The target was a toxin from an unclassified Aureimonas, possibly a single domain of it.

Target sequence: MDGYRLTDIADKRLADIYAYSLLRFGKAPARTYFLGLHEAFNRIVAHPELGRLVEGRSRTRRLVHRRHSIFYEVDTIGVLILDILGAGQDPELHDPQS

Starting antibody Fv, with heavy chain (HC) and light chain (LC) each numbered sequentially: VH: EVQLVQSGPELKKPGASVKVSCKASGYTYTLFLMNWVRQAPGQGLEWMGWILRIGLDTTYADDFKGRFVFSLDTSVSTAYLQISSLKAEDTAVYYCERSSAKGNWGQGTLVTVSS VL: DIQVTQSPSSLSASVGDRVTITCITSTDIGNKLNWYQQKPGKVPKLLISGATSLLPGVPSRFSGSGSGTDFTLTISSLQPEDVATYYCLQKYGLLSTFGQGTKVEIK

Modelled complex:
């Protein structure tokens, strides 16, 4: 196993994160952040147990990378990146009572 | 299991252009980024830059700004290096490398530029 | 740009010798350094990632050490199949830099 896959949801989320990063921070910081994301995905490939199991999900793990949470699972093919959420979008970080 | 398969060797005249391809064969994984590395005959490795899948954004080392263009076709999991206005000093083996956990290099493509 | 100074540029040693190769970077790069082996006529092969992490299938006589600016690749007992050129690569930030390479030969 030497790689990862992105769901369509994760791929679209990455495009949205990149667009936001470009507008707010400029091209160089956005590129640096996305190189960091690639390295984080590769760490998950090397050590699939790094992320914590998500409450209520038997196979979903979450790894925090800087300002985002990476949601993933491991199947017989390899690592599948399910979604990437910012702090305001991560249900594990939100109080459901609001 | 993932192999990076590059296009075959090229013999070109100065002033011509070349396009080297790098296909992720047997691919079940997302091609997130691709690096390019040059090695002139008898010389060391030179890091050229990289392209991101997202935005198709490129970063080039200073020596490779201008005539060198990276591109990526995600529909066929293939990265490309195009070199325009070829010079004799462009003669080299060009590698693609995807910064995988296990280190995944293409087999290299020899580009020879001679009159 | 982060400069990388690799030394020595070449060395010749006997089978069984301990060999050390160093890379020094112009700025603190943490552990963002890889080591590669390139045998004559072959593509480069990743030996060590993150300064110290040996890849599966790489012989245990290879080890990496260091962090920050000073990094070392060690071959504890040189073997005939270790004849190659070795490169470090700094992977800090947007721009990466290879060391100049160290050609290792058997006496």
């Amino acid at each position: 196993m030497d790689g990862y896959r992105l769901t369509d949801i994760a791929d679209k989320r990455l495009a949205d994160i990149y667009a936001y990063s470009l507008l707010r921070f400029g091209k160089a910081p956005a590129r640096t952040y996305f190189l960091g994301l690639h390295e984080a995905f590769n760490r998950i490939v090397a050590h699939p147990e790094l992320g914590r199991l998500v409450e209520g999900r038997s196979r979903t793990r979450r790894l925090v990378h800087r300002r985002h949470s990476i949601f993933y699972e491991v199947d017989t093919i390899g690592v599948l990146i399910l979604d990437i959420l910012g702090a305001g979008q991560d249900p594990e970080l939100h109080d459901p009572q609001s | 299991e993932v192999q990076l398969v590059q296009s075959g060797p090229e013999l070109k005249k100065p002033g011509a252009s070349v396009k080297v391809s790098c296909k992720a064969s047997g691919y079940t994984y997302t091609l997130f980024l691709m690096n390019w590395v040059r090695q002139a005959p008898g010389q060391g490795l030179e890091w050229m830059g990289w392209i991101l899948r997202i935005g198709l954004d490129t970063t080039y080392a200073d020596d490779f700004k201008g005539r060198f263009v990276f591109s990526l076709d995600t529909s066929v999991s293939t990265a490309y290096l195009q070199i325009s206005s070829l010079k004799a000093e462009d003669t080299a083996v060009y590698y693609c490398e995807r910064s995988s956990a296990k280190g995944n290099w293409g087999q290299g493509t020899l580009v020879t530029v001679s009159s | 740009d982060i400069q990388v100074t690799q030394s020595p540029s070449s060395l010749s040693a006997s089978v069984g010798d301990r060999v050390t190769i160093t890379c020094i970077t112009s700025t603190d790069i943490g552990n963002k350094l890889n080591w590669y082996q390139q045998k004559p006529g072959k593509v480069p092969k990743l030996l060590i990632s993150g300064a110290t992490s040996l890849l599966p299938g790489v012989p245990s006589r290879f080890s990496g050490s260091g962090s920050g600016t000073d990094f070392t690749l060690t071959i504890s007992s040189l073997q005939p199949e270790d004849v190659a050129t070795y490169y470090c690569l700094q992977k800090y930030g947007l721009l990466s830099t290879f060391g100049q390479g160290t050609k290792v030969e058997i006496k």

All structures and binding effects described here were computed, and none was measured.

The predicted change in binding for HC G55P, in CDR-H2, was a large decrease. The glycine had only grazed target Y18, and the mutant could not be placed reliably on the target. Proline restricts the backbone, so the loop may have depended on a conformation open to glycine. The starting design remained the parent.

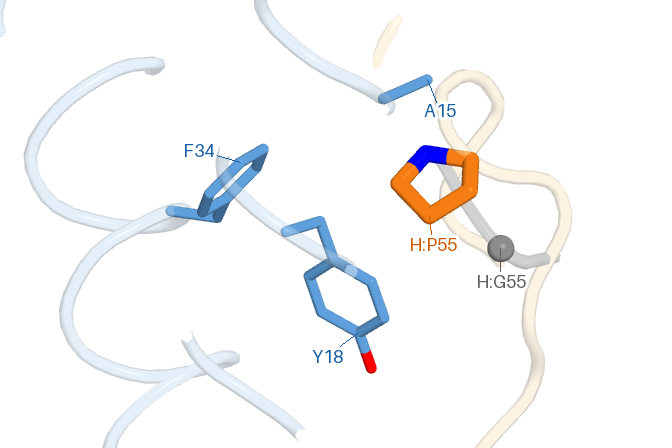
HC G55P near target A15, Y18 and F34, with the old side chain in gray, the new one in orange and target residues in blue. These views use one predicted model apiece and draw its polar contacts as dashes; some don't hold up in repeat predictions, and the text doesn't count them.

Predicted affinity for the HC W50R mutant, also in CDR-H2, went up. The tryptophan had packed against target R31 and L35, whereas the arginine touched only L35. Elsewhere, HC I54 exchanged target L14 for A15, HC A101 reached target V45, and HC D57 lost its hydrogen bond to target Y18. The benefit may have come from this resettling, since position 50 itself gained no contact. This mutant became the parent.

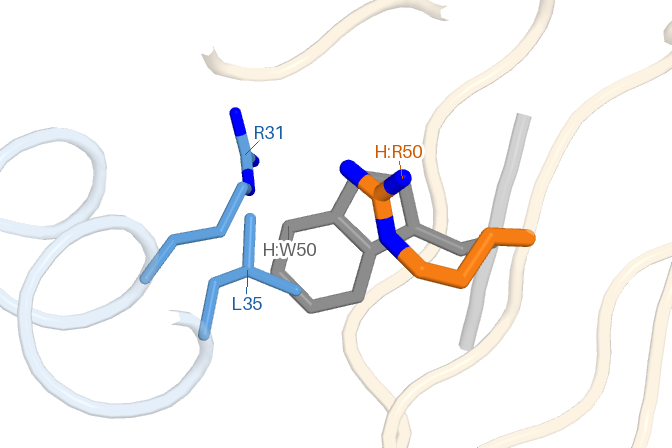
HC W50R beside target R31 and L35.

Given HC D57G, in CDR-H2, binding to the target was predicted to drop sharply. In the parent, the aspartate lay against target R31 and formed a salt bridge with it. Glycine offered neither charge nor side chain, and no dependable binding position emerged, suggesting that the charge pair helped anchor the loop. The mutation was discarded.

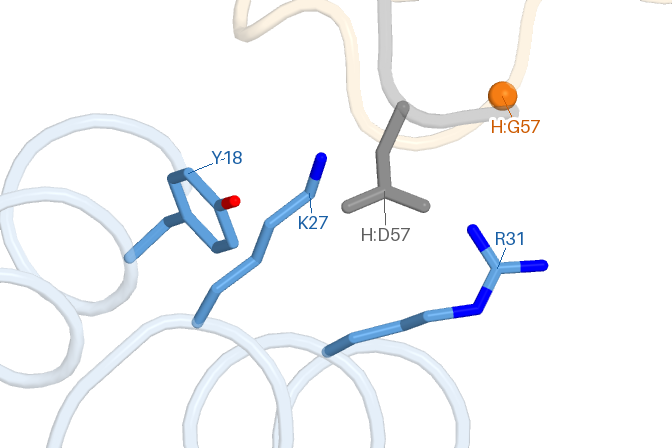
HC D57G with target Y18, K27 and R31.

Modelling HC T30Y, in CDR-H1, suggested better binding. The tyrosine kept the threonine's main-chain hydrogen bond with target Y4 and its packing on target Y4 and L6. It gave up a hydrogen bond to the L6 backbone but reached target L14 and hydrogen-bonded to target D11, which lost its salt bridge with HC R53. A ring tipped with a hydroxyl appeared well suited to this hydrophobic patch with an acidic edge. The mutation was carried forward.

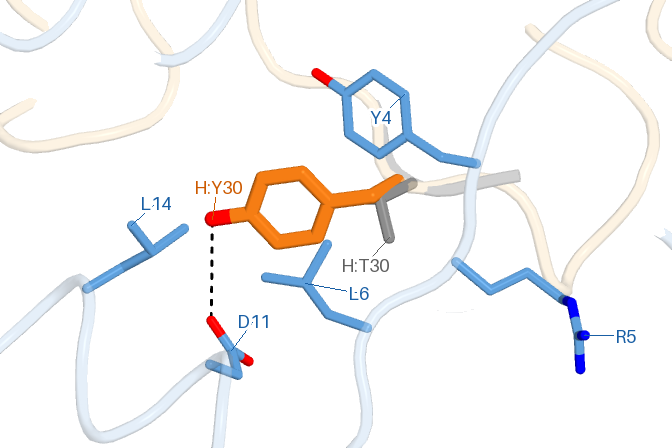
HC T30Y among target Y4, R5, L6, D11 and L14.

Predicted binding after HC Y30Q, at the same position, was greatly reduced. Glutamine packed on target L6 and bonded to its backbone, but lost the tyrosine's contacts with target Y4, D11 and L14. Several CDR-H3 bonds to target D2 also disappeared. A flexible amide was probably a poor substitute for the ring, and the parent kept its tyrosine.

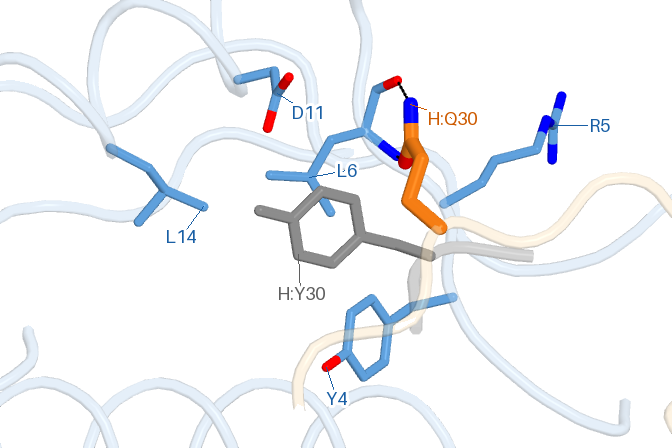
HC Y30Q with target Y4, R5, L6, D11 and L14.

For HC G55Y, in CDR-H2, the computed effect on binding was a large decrease. Tyrosine packed against target Y18, which glycine had hardly reached, but HC L52 lost contact with target R31, and HC S100 and A101 lost hydrogen bonds to target D2. Together with the proline result, this suggested that glycine's small size or backbone freedom mattered more than added contact. The parent was retained.

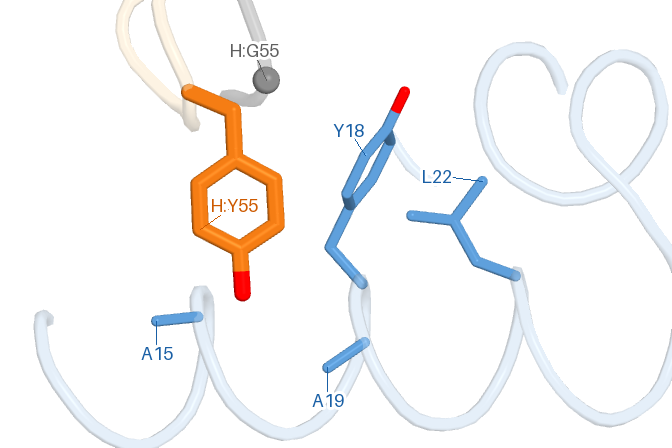
HC G55Y near target A15, Y18, A19 and L22.

Predicted affinity for the LC Y92N mutant, in CDR-L3, stayed about the same. Neither tyrosine nor asparagine made lasting contact with the target, consistent with a position outside the binding surface. The parent was unchanged.

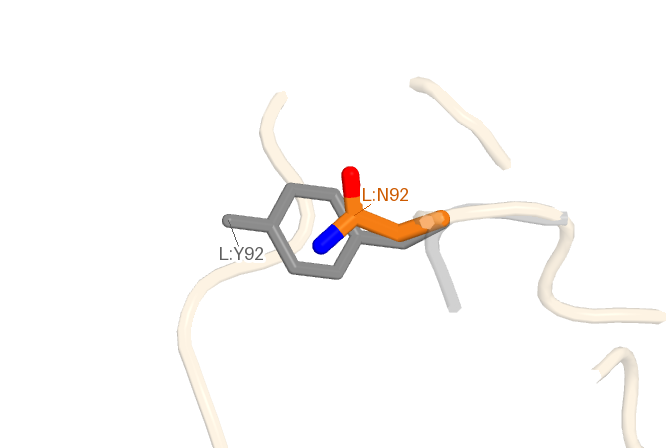
LC Y92N, with no target residue close enough to be drawn.

With LC G93T, the next residue in CDR-L3, binding was predicted to stay roughly level. Neither residue engaged the target consistently. New packing appeared elsewhere, including LC L94 against target A28, without an evident net benefit. The mutation was not kept.

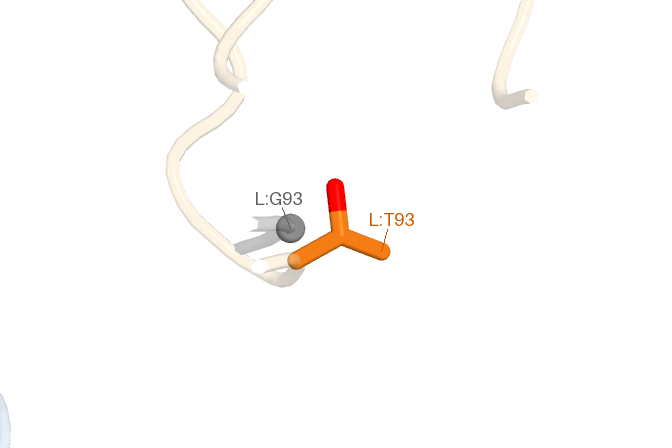
LC G93T, with no target residue near enough to be shown.

Modelling HC G103H, in CDR-H3, pointed to poorer binding. Glycine had just brushed target D2, and histidine made no persistent contact. HC N104 gained a hydrogen bond to D2 while HC A101 lost one from its backbone, so the larger residue may have disturbed how the loop held this aspartate. The parent stood.

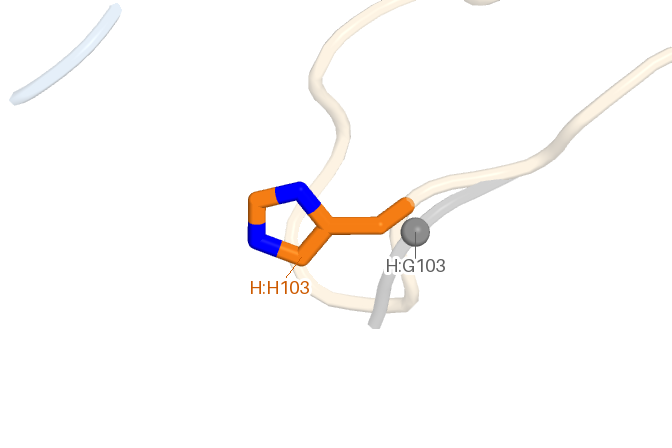
HC G103H, with no target residue within drawing range.

After HC T28P and Y30E in CDR-H1, combined with HC R50K in CDR-H2, predicted binding was much reduced. In the parent, HC T28 had packed on target R5, HC R50 on target L35, and HC Y30 had spanned target Y4, L6, D11 and L14. The mutant had no reliable bound arrangement. A glutamate near target D11 could have been repelled, but the three effects could not be separated. None was kept.

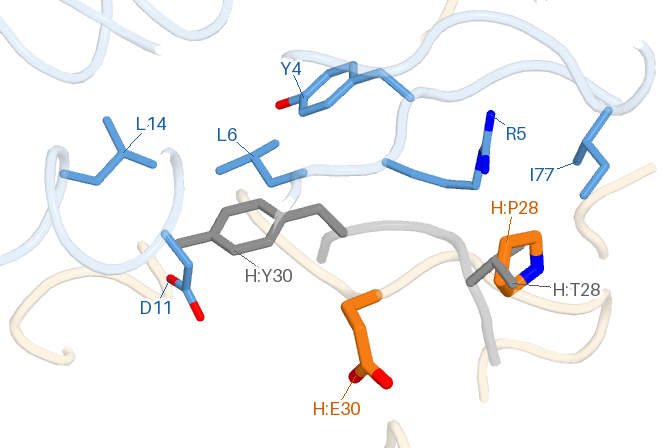
HC Y30E and T28P, laid onto the parent's pose, with target Y4, R5, L6, D11, L14 and I77.

The predicted change in binding for HC Y30N, I54V and R98N, one in each heavy-chain CDR, was a large decrease. Asparagine at 30 held none of the tyrosine's contacts. Valine at 54 preserved the isoleucine's packing on target Y18 and F34 and added target L14. Asparagine at 98 lost the arginine's salt bridge and hydrogen bond to target D2 and only skimmed target H38. The losses at 30 and 98 were plausible causes, though neither was isolated, and the set was dropped.

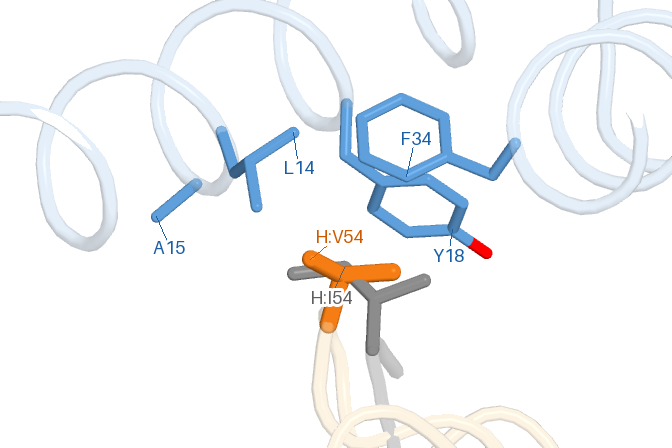
HC I54V with target L14, A15, Y18 and F34.

Predicted affinity for the HC D57N mutant, in CDR-H2, went down steeply. In the current parent, the aspartate formed salt bridges with both target K27 and R31. Asparagine has nearly the same shape but no charge, and like glycine it left the complex without a well-defined structure. The negative charge was therefore likely to be the essential feature, and aspartate stayed.

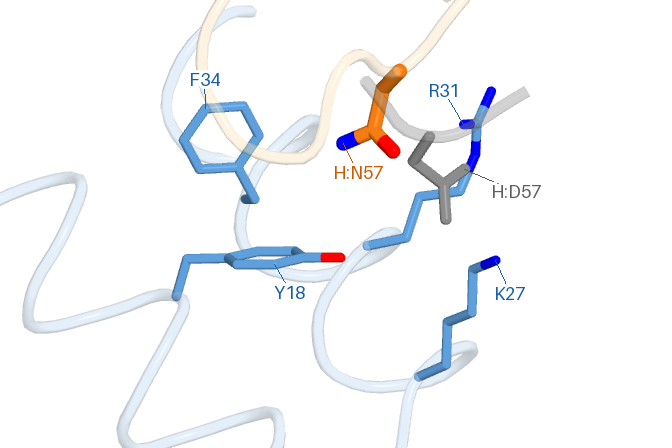
HC D57N with target Y18, K27, R31 and F34.

Given HC Y30F, in CDR-H1, binding was predicted to fall markedly. Phenylalanine retained the main-chain bond to target Y4 and the packing on target Y4, L6 and L14, but lay against target D11 without a hydrogen bond. HC R53 regained its salt bridge to D11, while HC Y29 and A101 lost contacts with target D2. Since only a hydroxyl had been removed, the position appeared to need both the ring and its polar tip. The parent was retained.

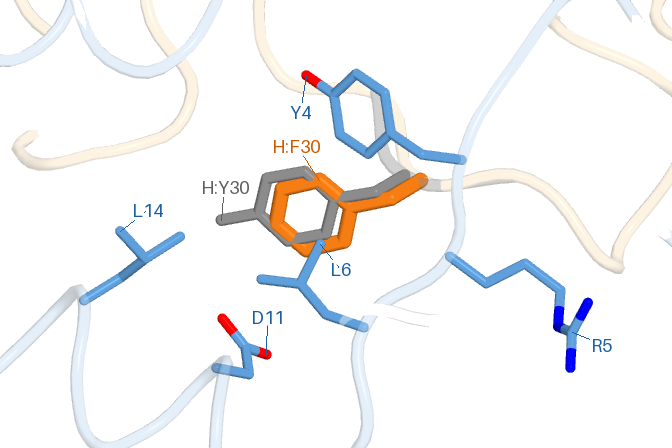
HC Y30F among target Y4, R5, L6, D11 and L14.

Modelling HC F32W, in CDR-H1, suggested far poorer binding. Phenylalanine had sat among four aromatic target residues, Y4, F34, H38 and F41. Tryptophan kept the last three and reached target L14 and L37, but lost Y4, and HC A101 came away from target V45. The larger ring may have fitted this pocket only by shifting the surrounding interface. It was not carried forward.

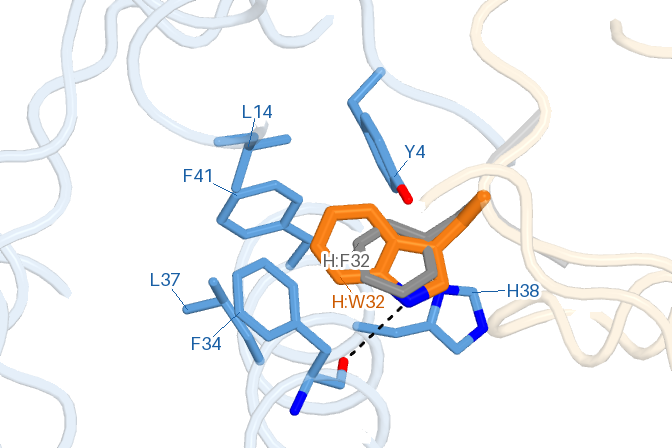
HC F32W with target Y4, L14, F34, L37, H38 and F41.

Binding after HC S100Y, in CDR-H3, was reduced in the prediction. Serine had hydrogen-bonded to target D2, whereas tyrosine packed on target G3, Y4 and H38. HC R98 and A101 also lost their bonds to D2, although HC K102 gained a salt bridge to it. The new packing apparently did not make up for the disrupted polar network, and serine was kept.

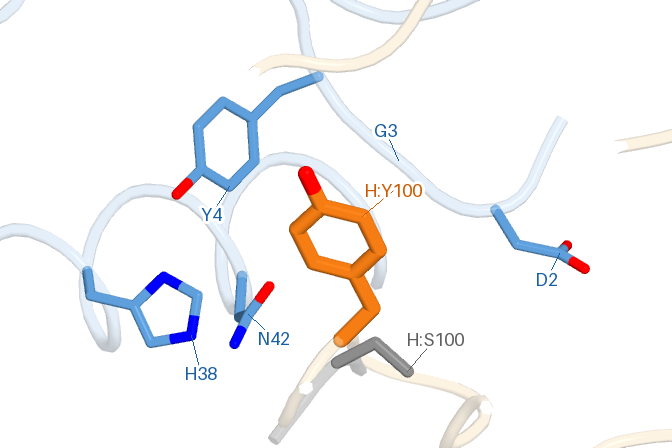
HC S100Y near target D2, G3, Y4, H38 and N42.

For HC Y29T and Y30H in CDR-H1, together with HC D57Q in CDR-H2, the computed change in binding was a large decrease. These mutations removed the tyrosine covering target D2, G3 and Y4, the tyrosine bonded to target D11, and the charge paired with target K27 and R31. How the mutant would sit on the target could not be established. The result agreed with the earlier sensitivity at 30 and 57 but did not reveal any one mutation's share. The parent was unchanged.

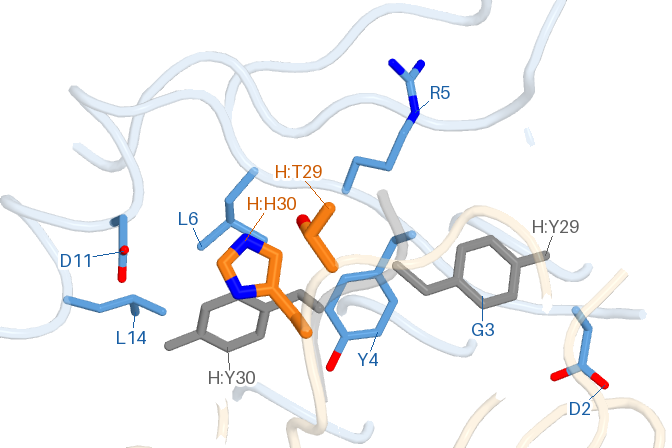
HC Y30H and Y29T, laid onto the parent's pose, with target D2, G3, Y4, R5, L6, D11 and L14.

Predicted affinity for the mutant combining HC L56R in CDR-H2, HC K102Y in CDR-H3 and LC Y92N in CDR-L3 went up. Positions 56 and 92 had no stable target contact before or after. Tyrosine at 102 kept the lysine's packing and backbone hydrogen bond with target D2 and also reached target A46. HC G103 gained a backbone bond to D2, while HC R98 lost its salt bridge there. LC Y92N alone had made little difference, but the heavy-chain mutations were never separated, so the added packing was only one possible explanation. All three passed into the new parent.

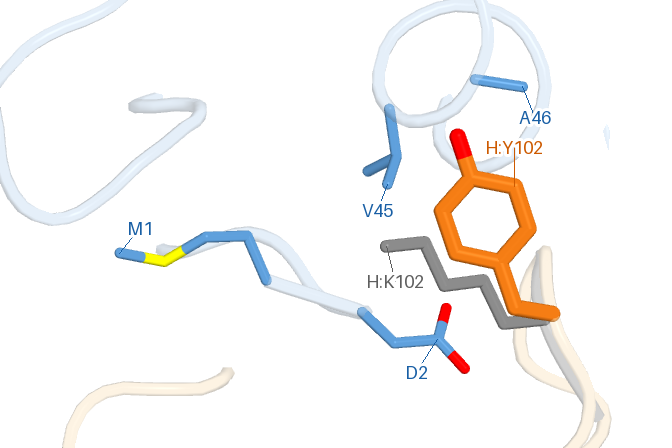
HC K102Y with target M1, D2, V45 and A46.

With HC F32L, in CDR-H1, binding was predicted to drop substantially. Leucine still touched target Y4, F34 and H38 but no longer reached F41. HC Y30 also lost target L14, and HC Y102 lost its backbone bond to target D2 and its packing on target A46. Taken with the tryptophan result, this suggested a pocket closely matched to phenylalanine in size and shape. The parent was retained.

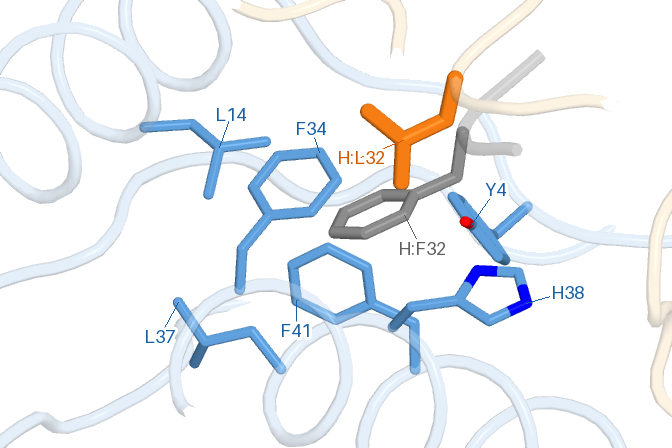
HC F32L with target Y4, L14, F34, L37, H38 and F41.

The best design overall carried HC T30Y, W50R, L56R and K102Y with LC Y92N. It was predicted to bind far better than the starting antibody, and its interface was modelled with confidence.

Final sequence: VH: EVQLVQSGPELKKPGASVKVSCKASGYTYYLFLMNWVRQAPGQGLEWMGRILRIGRDTTYADDFKGRFVFSLDTSVSTAYLQISSLKAEDTAVYYCERSSAYGNWGQGTLVTVSS VL: DIQVTQSPSSLSASVGDRVTITCITSTDIGNKLNWYQQKPGKVPKLLISGATSLLPGVPSRFSGSGSGTDFTLTISSLQPEDVATYYCLQKNGLLSTFGQGTKVEIK

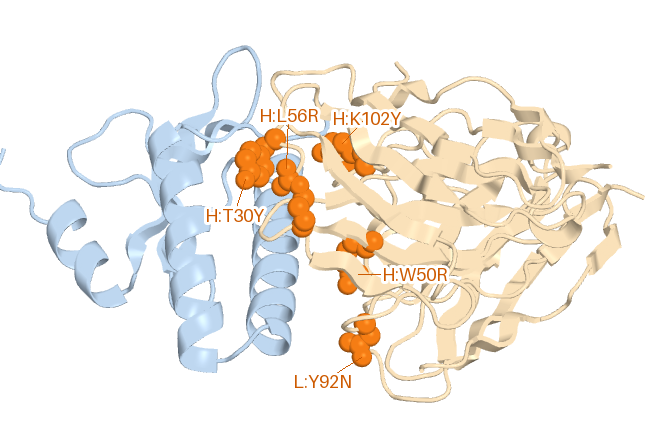
The whole final complex, with the target in pale blue, the antibody in pale orange and side chains that differ from the start as orange spheres.

The predictions favored an interface carried mainly by the heavy chain. In CDR-H1 they favored tyrosine at HC 30, packing on target Y4, L6 and L14 while hydrogen-bonding to target D11, and phenylalanine at HC 32, among target Y4, F34, H38 and F41. In CDR-H2 they favored a negative charge at HC 57 facing target R31 and K27, glycine at HC 55, and arginine over tryptophan at HC 50. In CDR-H3 they favored small residues at HC 100 and 103, within a loop that surrounded target D2 with hydrogen bonds. Tyrosine at HC 102 and the packing of HC Y29 and I54 belonged to the best interface, but their separate contributions were not established.

The changes to avoid, by the same predictions, were removing the ring or hydroxyl at HC 30, enlarging or shrinking HC 32, neutralizing HC 57, putting proline or bulk at HC 55, and crowding the loop around target D2. Single mutations at LC 92 and 93 made little difference, and added contacts tended not to help when they displaced existing ones.